# Side-chain changes in a nanobody designed against ribosomal protein bS20

The target is small ribosomal subunit protein bS20 from Planctomycetota.

Target sequence: MPNSNSATKRLRQNVTRRDRNRAVKSDLRTQLRKVHAAVAAGDVATAEAEFIVVAKKLDQAGSSKIMHRNTASRTKSRLQKAIKAVKQKAAQ

Starting nanobody, numbered sequentially along the chain: EVQLVESGGGLVQAGGSLRLFCAASGFTISSYIIAWLRQAPGKRREWVALIDKNEPPIYADSVKDRFTISRDNAKNTVSLQMNSLKPEDTAIYFCARLEGNFVYLWGQGTQVTVSS

The predicted pose of the binder on its target:
């Protein structure tokens, strides 16, 4: 049972970090769903705008190790490909 | 025979409210991502709101704080409460089942017309 100020401080810091990481992951999921919804709708302008937002967040998550860098990079690549496909269909 | 059927569309004055319904048959609506999309005359289709299994609903910026999507699992329906309607909300509204980046299933659409 921790009775020292050092042990209590460290426990409190761990909870705060977990809450922040959970919030970041939840926000990422929300932003990814917005891009997916825009792509599904064929809404190129919205998909591109939302992609800029989520790409920045994916880079930040990869840098802070909340998400593996390779996962962040692959996710961005898949979104770019999906947006490009919708954009090409709209030009036809 | 898997389908979505929209209802509740109509003519309403600006500032008014309207509630749309999307009834699912042939599948359990709570097991899938359901979205409302809309298409105004001469414009491309845009997403409006979506509801996922265990996640909070999300909304396009243009309708946030005015529209509310909800699900009734007992009736196997999704609804869209639209408040503070504006002429730019005039569109055919579609209910859709999403799978990743794709719409797997479309409803027929219901017309919403907002007069100034």
């Amino acid at each position: 049972m921790p009775n020292s100020n050092s042990a209590t401080k460290r426990l409190r810091q761990n909870v705060t970090r977990r809450d922040r990481n959970r919030a970041v992951k939840s926000d990422l999921r929300t932003q990814l769903r917005k891009v997916h919804a825009a792509v599904a709708a064929g809404d190129v302008a919205t998909a591109e705008a939302e992609f800029i937002v989520v790409a920045k967040k994916l880079d930040q998550a990869g840098s802070s190790k909340i998400m593996h860098r390779n996962t962040a990079s692959r996710t961005k690549s898949r979104l770019q490909k999906a947006i490009k496909a919708v954009k090409q269909k709209a030009a036809q | 025979e898997v389908q979505l059927v929209e209802s509740g569309g109509g003519l309403v004055q600006a500032g008014g409210s309207l509630r749309l319904f999307c009834a699912a048959s042939g599948f359990t609506i709570s097991s899938y991502i359901i979205a409302w999309l809309r298409q105004a005359p001469g414009k491309r289709r845009e997403w409006v709101a979506l509801i996922d299994k265990n996640e909070p609903p999300i909304y396009a910026d243009s309708v946030k704080d005015r529209f509310t999507i909800s699900r009734d699992n007992a009736k196997n329906t999704v609804s869209l409460q639209m408040n503070s309607l504006k002429p730019e909300d005039t569109a055919i509204y579609f209910c859709a089942r999403l799978e990743g980046n794709f719409v797997y299933l479309w409803g027929q659409g219901t017309q919403v017309t907002v007069s100034s």

All structures and binding outcomes here are computational predictions, and none has been measured.

## Round 1: E55Y and Y59H

With E55Y and Y59H, both in CDR2, the nanobody ranks better than the starting design. E55 lies against target R29 and R33 and forms a salt bridge with R29. Y55 keeps the packing and replaces the bridge with a hydrogen bond, plausibly because an aromatic ring suits the flat ends of arginine side chains.

Position 59 gives up a marginal contact with target K34, while framework D61 gains a salt bridge to that lysine. The contributions cannot be separated, and both changes pass into the template, the best design so far.

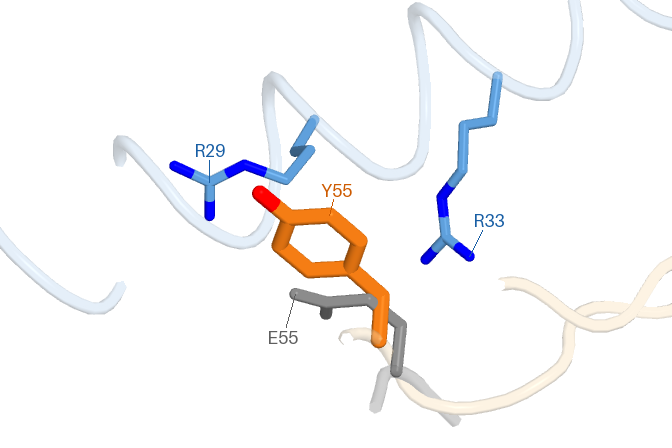
E55Y is shown with target R29 and R33, with the old side chain in gray, the new one in orange and target residues in blue. Throughout, dashed lines are the polar contacts of just the one model drawn; the text goes by what most predictions agree on, which may be fewer bonds.

## Round 2: Y55D and G100Q

Pairing Y55D with the CDR3 change G100Q is computed to be unfavorable, so the template stays. D55 restores a salt bridge to target R29 but no longer packs on R33. Q100 makes no steady contact, whereas the glycine grazed target H36.

The pose shifts. Nanobody I33 picks up target R33 and F102 picks up H36 and V39, but D61, N101 and V103 lose their contacts with K34, V39 and A40, respectively. The new salt bridge apparently does not offset the rearrangement.

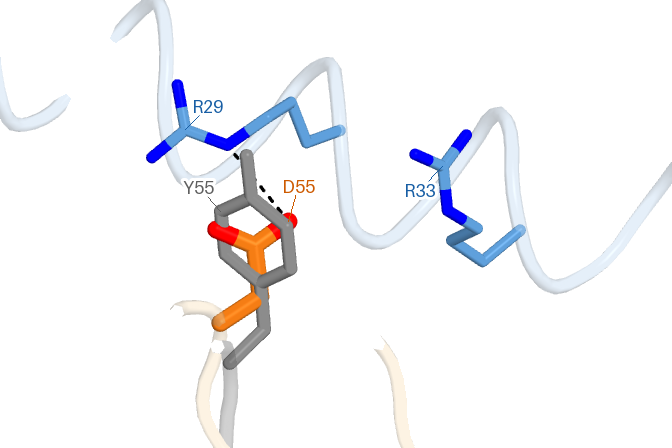
Y55D is shown with target R29 and R33.

## Round 3: P56E and L98V

Computed binding goes down with P56E in CDR2 and L98V in CDR3, and neither is kept. Position 56 hydrogen-bonds to target R33 through its backbone, and glutamate preserves this. The shorter V98, however, only brushes target A40, where leucine packed. Poorer cover of that alanine may explain the decline, although removing proline could also loosen CDR2.

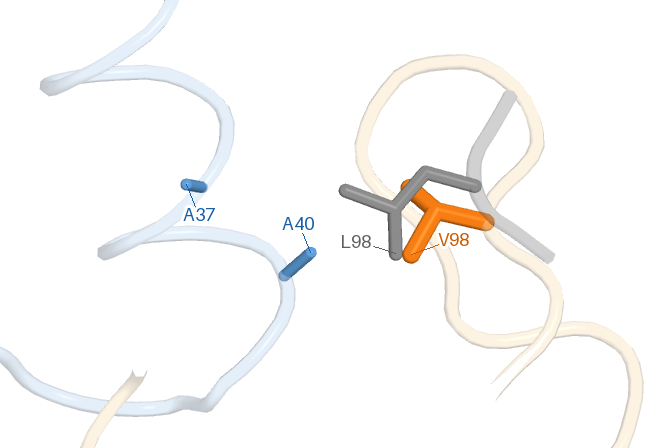
L98V is shown with target A37 and A40.

## Round 4: L98Y and F102R

The CDR3 pair L98Y and F102R ranks far worse and is discarded. In the template, L98 packs on target A40 and F102 touches it lightly. No reliable complex is predicted for the variant, so its contacts are unknown. Either a bulky ring with a hydroxyl or a positive charge could be a poor partner for this small nonpolar residue.

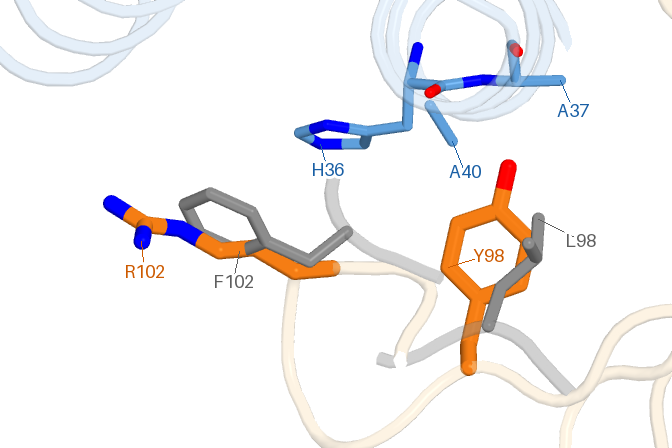
L98Y and F102R are laid onto the template's pose near target H36, A37 and A40.

## Round 5: D52Y and P56L

Combining D52Y and P56L in CDR2 is computed to be strongly unfavorable, and the template is unchanged. Both original residues meet target R33, D52 by packing and P56 through its backbone. The variant has no dependable pose. It removes both a negative charge beside the arginine and a proline that restrains the loop, and either loss could matter.

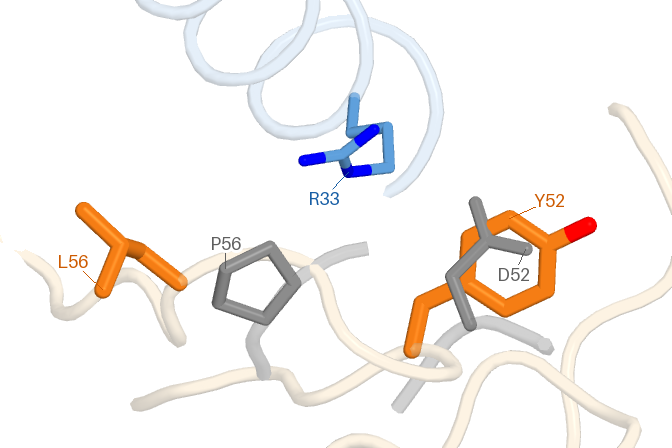
D52Y and P56L are shown with target R33.

## Round 6: I58Y and N101W

Computed binding falls sharply with I58Y and N101W, which are not retained. I58 in CDR2 rests against target R33 and K34, and N101 in CDR3 against target V39. The variant cannot be placed with confidence. Large rings may crowd these sites, but neither change is tested alone.

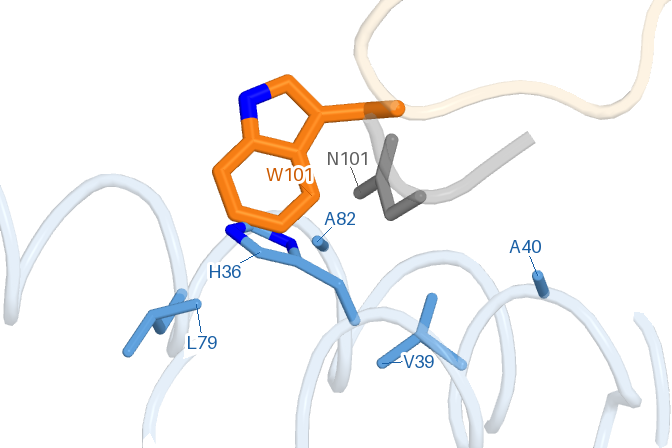
N101W is laid onto the template's pose near target H36, V39, A40, L79 and A82.

## Round 7: D52Y and V103W

D52Y, now with V103W in CDR3, ranks far below the template and is set aside. D52 packs on target R33 and V103 on target A40, but the variant's placement is uncertain. A second large decline involving Y52 casts suspicion on it, though tryptophan may also be too large for the space beside A40.

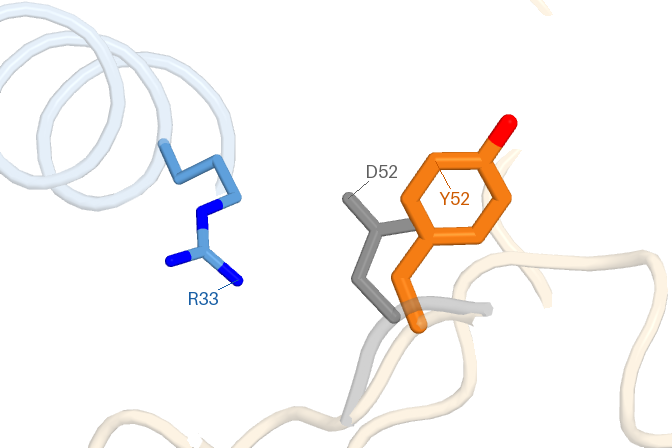
D52Y is laid onto the template's pose beside target R33.

## Round 8: L50I and D52M

The CDR2 changes L50I and D52M are computed to be very unfavorable, and neither carries forward. L50 and D52 both pack on target R33 in the template, while the variant yields no trustworthy arrangement. Methionine offers a flexible packing surface but no charge, which suggests that position 52 needs an acid. The altered branching at position 50 could also contribute.

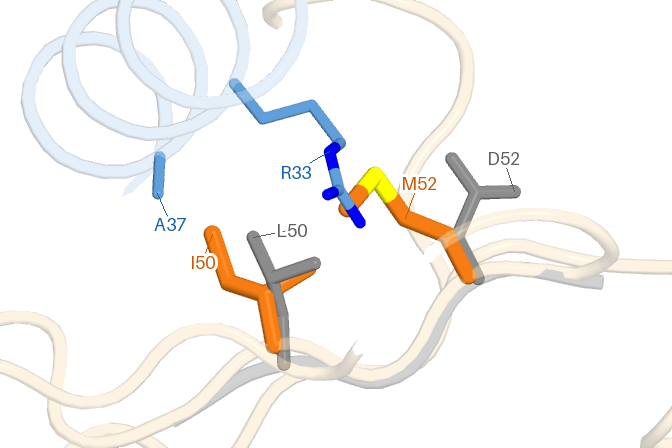
D52M and L50I are laid onto the template's pose near target R33 and A37.

## Round 9: L98Y and G100V

With L98Y and G100V, computed binding drops steeply and the template stands. The original L98 covers target A40 and G100 lightly touches target H36, but how the new residues sit is unresolved. Tyrosine at 98 again accompanies a large loss. Valine may also restrict a CDR3 backbone shape that glycine permits.

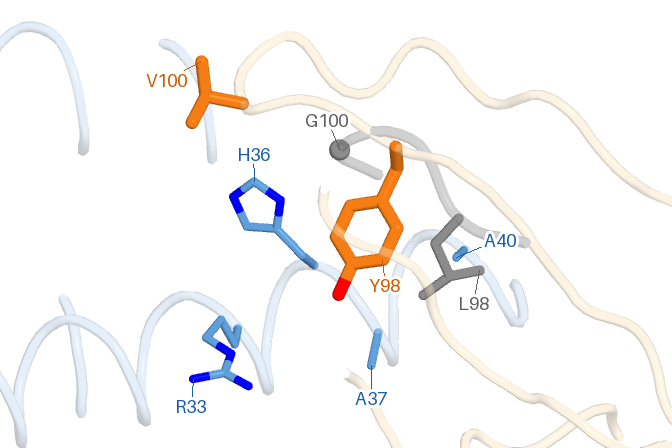
L98Y and G100V are shown with target R33, H36, A37 and A40.

## Round 10: I58Q and N101A

The variant carrying I58Q and N101A ranks much worse and is dropped. No credible pose emerges. Glutamine puts a polar group where isoleucine packed on target R33 and K34, and alanine shortens the side chain that met target V39. Together with round 6, this suggests that at least one of these positions needs a close fit.

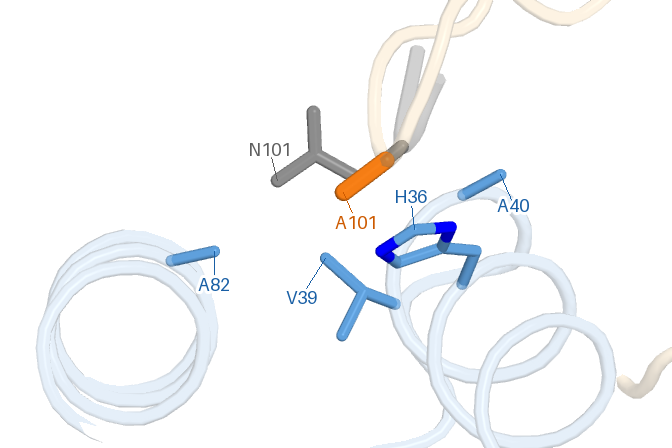
N101A is shown with target H36, V39, A40 and A82.

## Round 11: D52N and P56A

D52N with P56A is computed to be highly unfavorable, leaving the template as it is. Both positions contact target R33 in the template, and the variant does not settle into a reliable complex. Asparagine is nearly the shape of aspartate but neutral, which again points to charge. The simultaneous loss of proline prevents a firm assignment.

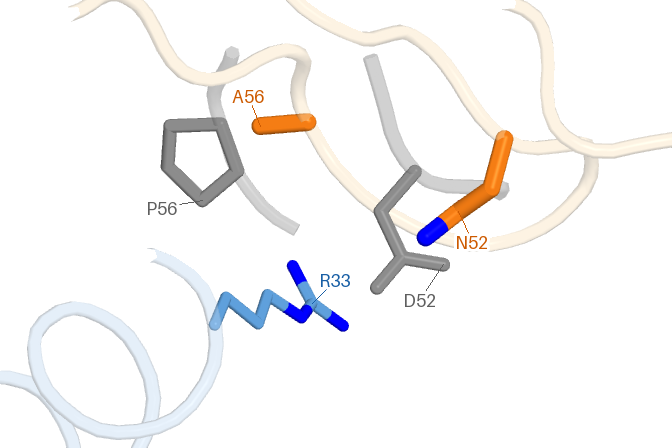
D52N and P56A are shown with target R33.

## Round 12: I29V and D52E

Computed binding goes up with I29V and D52E, and both enter the template. Nanobody position 29, in CDR1, has no steady target contact before or after. D52 only packed on target R33 in the preceding template, whereas E52 forms salt bridges with both R29 and R33. The longer reach of the same negative charge is the likelier cause, though an indirect effect of V29 remains possible.

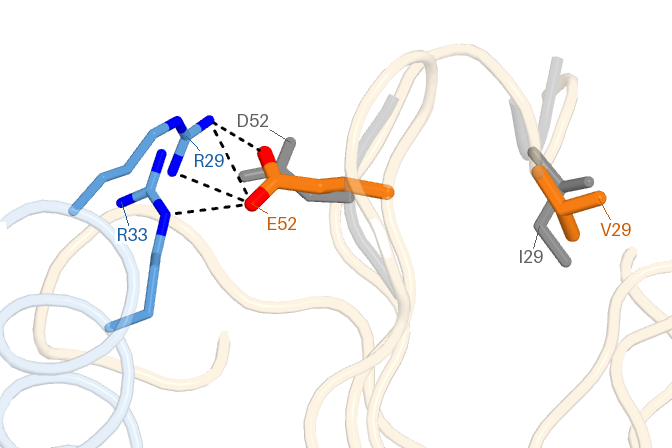
D52E and I29V are shown with target R29 and R33.

## Round 13: Y55R and N101D

Y55R and N101D together rank far worse than the new template and are not adopted. Y55 packed on and hydrogen-bonded to target R29. R55 packs on R33 instead and brings a positive charge close to R29, while E52 loses its bridge to R29.

D101 keeps the asparagine's contacts: a hydrogen bond to target H36, packing on V39 and a backbone-to-backbone hydrogen bond with A40. Repulsion at position 55 is therefore the more evident explanation, although the new charge at 101 may carry its own cost.

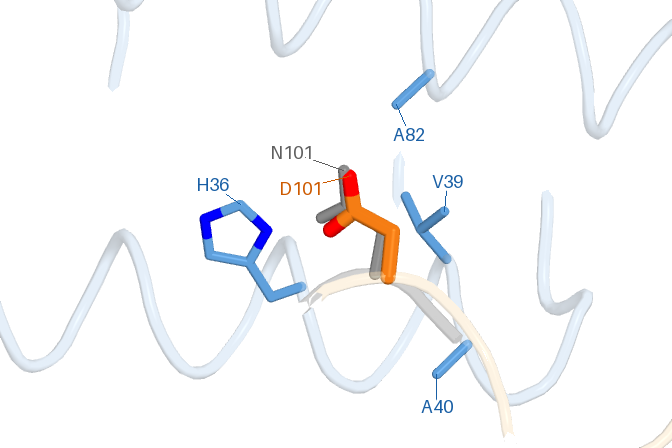
N101D is shown with target H36, V39, A40 and A82.

## Round 14: L98F and G100N

The pair L98F and G100N is computed to be unfavorable and is not kept. In this template L98 packs on target A37, and F98 extends that contact to A40. N100 loses glycine's light touch on target H36.

Elsewhere, nanobody L50 gains packing on R33 and D61 loses its salt bridge to K34. Nanobody E46 and D61 also move away from the like charges of target D43 and E50. These mixed effects do not clearly explain the decline, but they show that added packing need not improve the ranking.

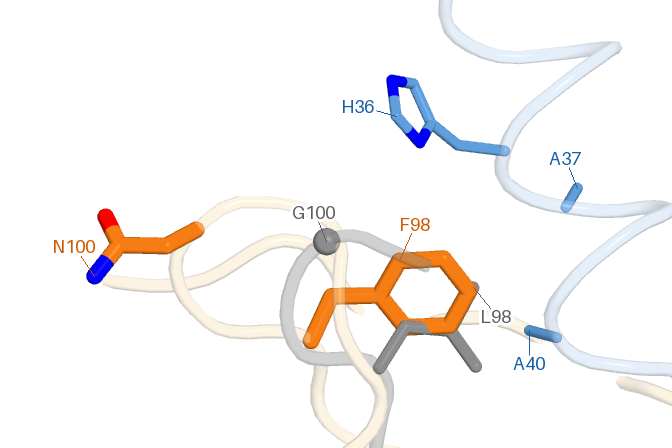
L98F and G100N are shown with target H36, A37 and A40.

## Round 15: E52D and V103Y

Computed binding goes down markedly with E52D and V103Y, so the template is retained. E52 bridges target R29 and R33 and V103 packs on target A40, but the variant's pose is indeterminate. Earlier templates accommodate D52, making the large ring at 103 the stronger suspect, in line with round 7.

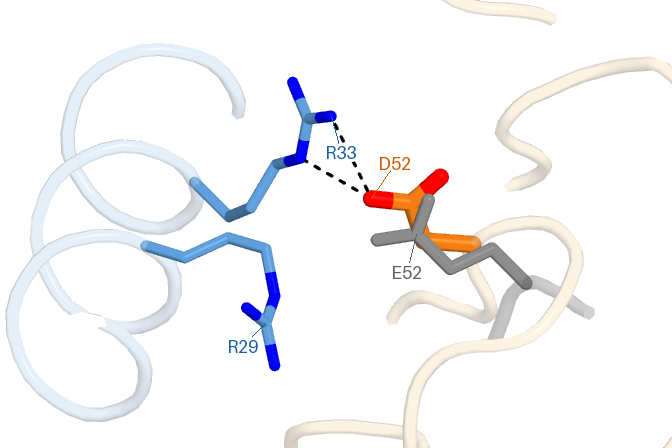
E52D is shown with target R29 and R33.

## Round 16: I58E and N101L

I58E combined with N101L ranks far lower, and neither is carried on. In the template, I58 packs on target T30, R33 and K34, while N101 contacts target H36, V39 and A40. The variant has no convincing placement. Glutamate might seem suited to the basic residues, but it sacrifices nonpolar packing, and leucine cannot make asparagine's side-chain hydrogen bonds.

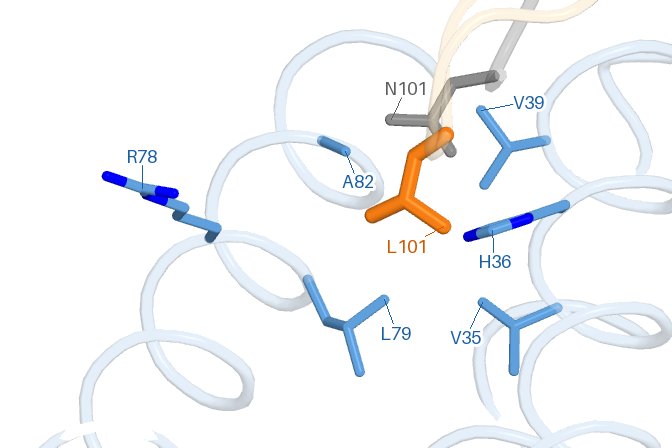
N101L is shown with target V35, H36, V39, R78, L79 and A82.

## Round 17: E52D and Y55W

With E52D and Y55W, computed binding is essentially unchanged, and the template stays. D52 keeps the salt bridge to target R33 but not the one to R29. W55 packs on R29 without tyrosine's hydrogen bond. An acid at 52 with an aromatic at 55 thus appears sufficient here, which further implicates V103Y in round 15.

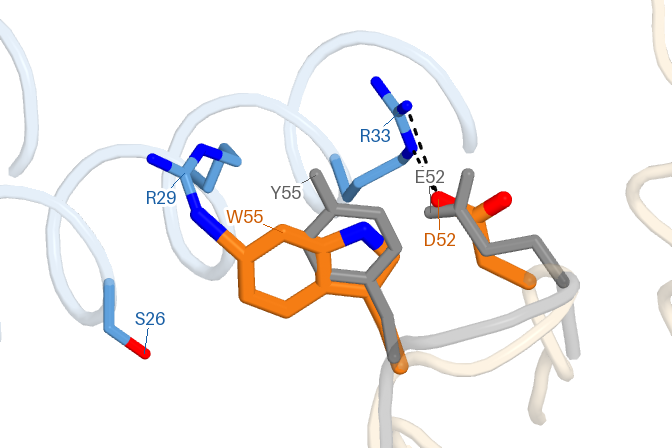
E52D and Y55W are shown with target S26, R29 and R33.

## Round 18: L50V and Y104N

L50V in CDR2 and Y104N in CDR3 rank far better and become part of the template. Position 50 only skims target R33 and A37 with either side chain, and position 104 makes no steady contact in either form. Y55 gains packing on R33, while E52 loses its bridge to R29.

These contacts do not account for so large a gain. The smaller side chains may let the loops settle differently, but neither change can be credited alone.

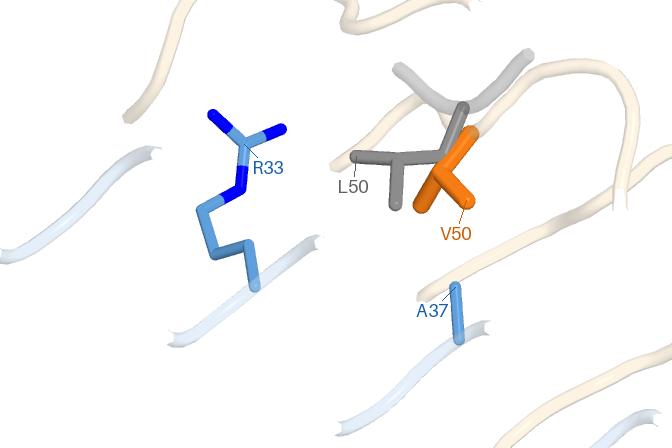
L50V is shown with target R33 and A37.

## The resulting design

The round 18 design is the best overall. It carries I29V, L50V, D52E, E55Y, Y59H and Y104N, ranks far better than the start and has a confidently predicted interface.

Final sequence: EVQLVESGGGLVQAGGSLRLFCAASGFTVSSYIIAWLRQAPGKRREWVAVIEKNYPPIHADSVKDRFTISRDNAKNTVSLQMNSLKPEDTAIYFCARLEGNFVNLWGQGTQVTVSS

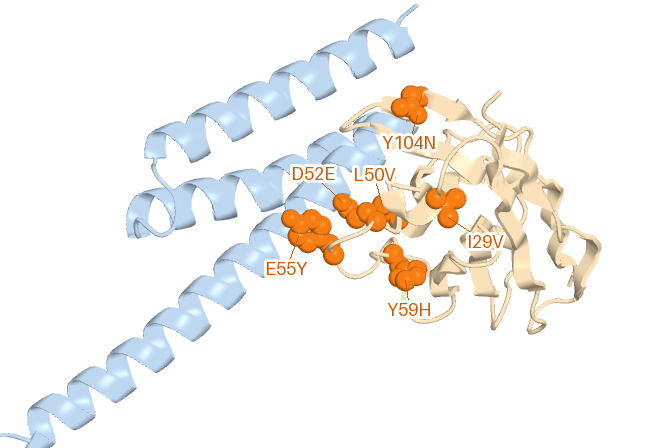
The whole final complex is shown with the target in pale blue, the nanobody in pale orange and side chains that differ from the start as orange spheres.

## What the predictions favor against bS20

The site is mainly helical, with a basic patch at target R29, R33 and K34 beside a largely nonpolar stretch from A37 to A41. Because the changes come in pairs, preferences at single positions are inferences.

At the basic patch, the predictions favor an acid at nanobody position 52 to pair with R33 and an aromatic at 55 to pack on R29. P56 supplies a backbone hydrogen bond to R33, I58 packs on R33 and K34, and D61 pairs with K34. A salt bridge to R29 appears dispensable.

Along the nonpolar stretch, they favor moderate aliphatic side chains, L98 and V103, against A40, with G100 retained and N101 meeting H36, V39 and the A40 backbone. The unchanged framework also contributes: W47 covers K34, A37 and A38, L37 and R45 contact A41, and R44 pairs with D43. The smaller V50 and N104 are favored as a pair.

The predictions argue against a neutral residue at 52, a positive charge at 55 and aromatic rings at 98 or 103. Every variant that replaces P56, I58, G100 or N101 also ranks worse.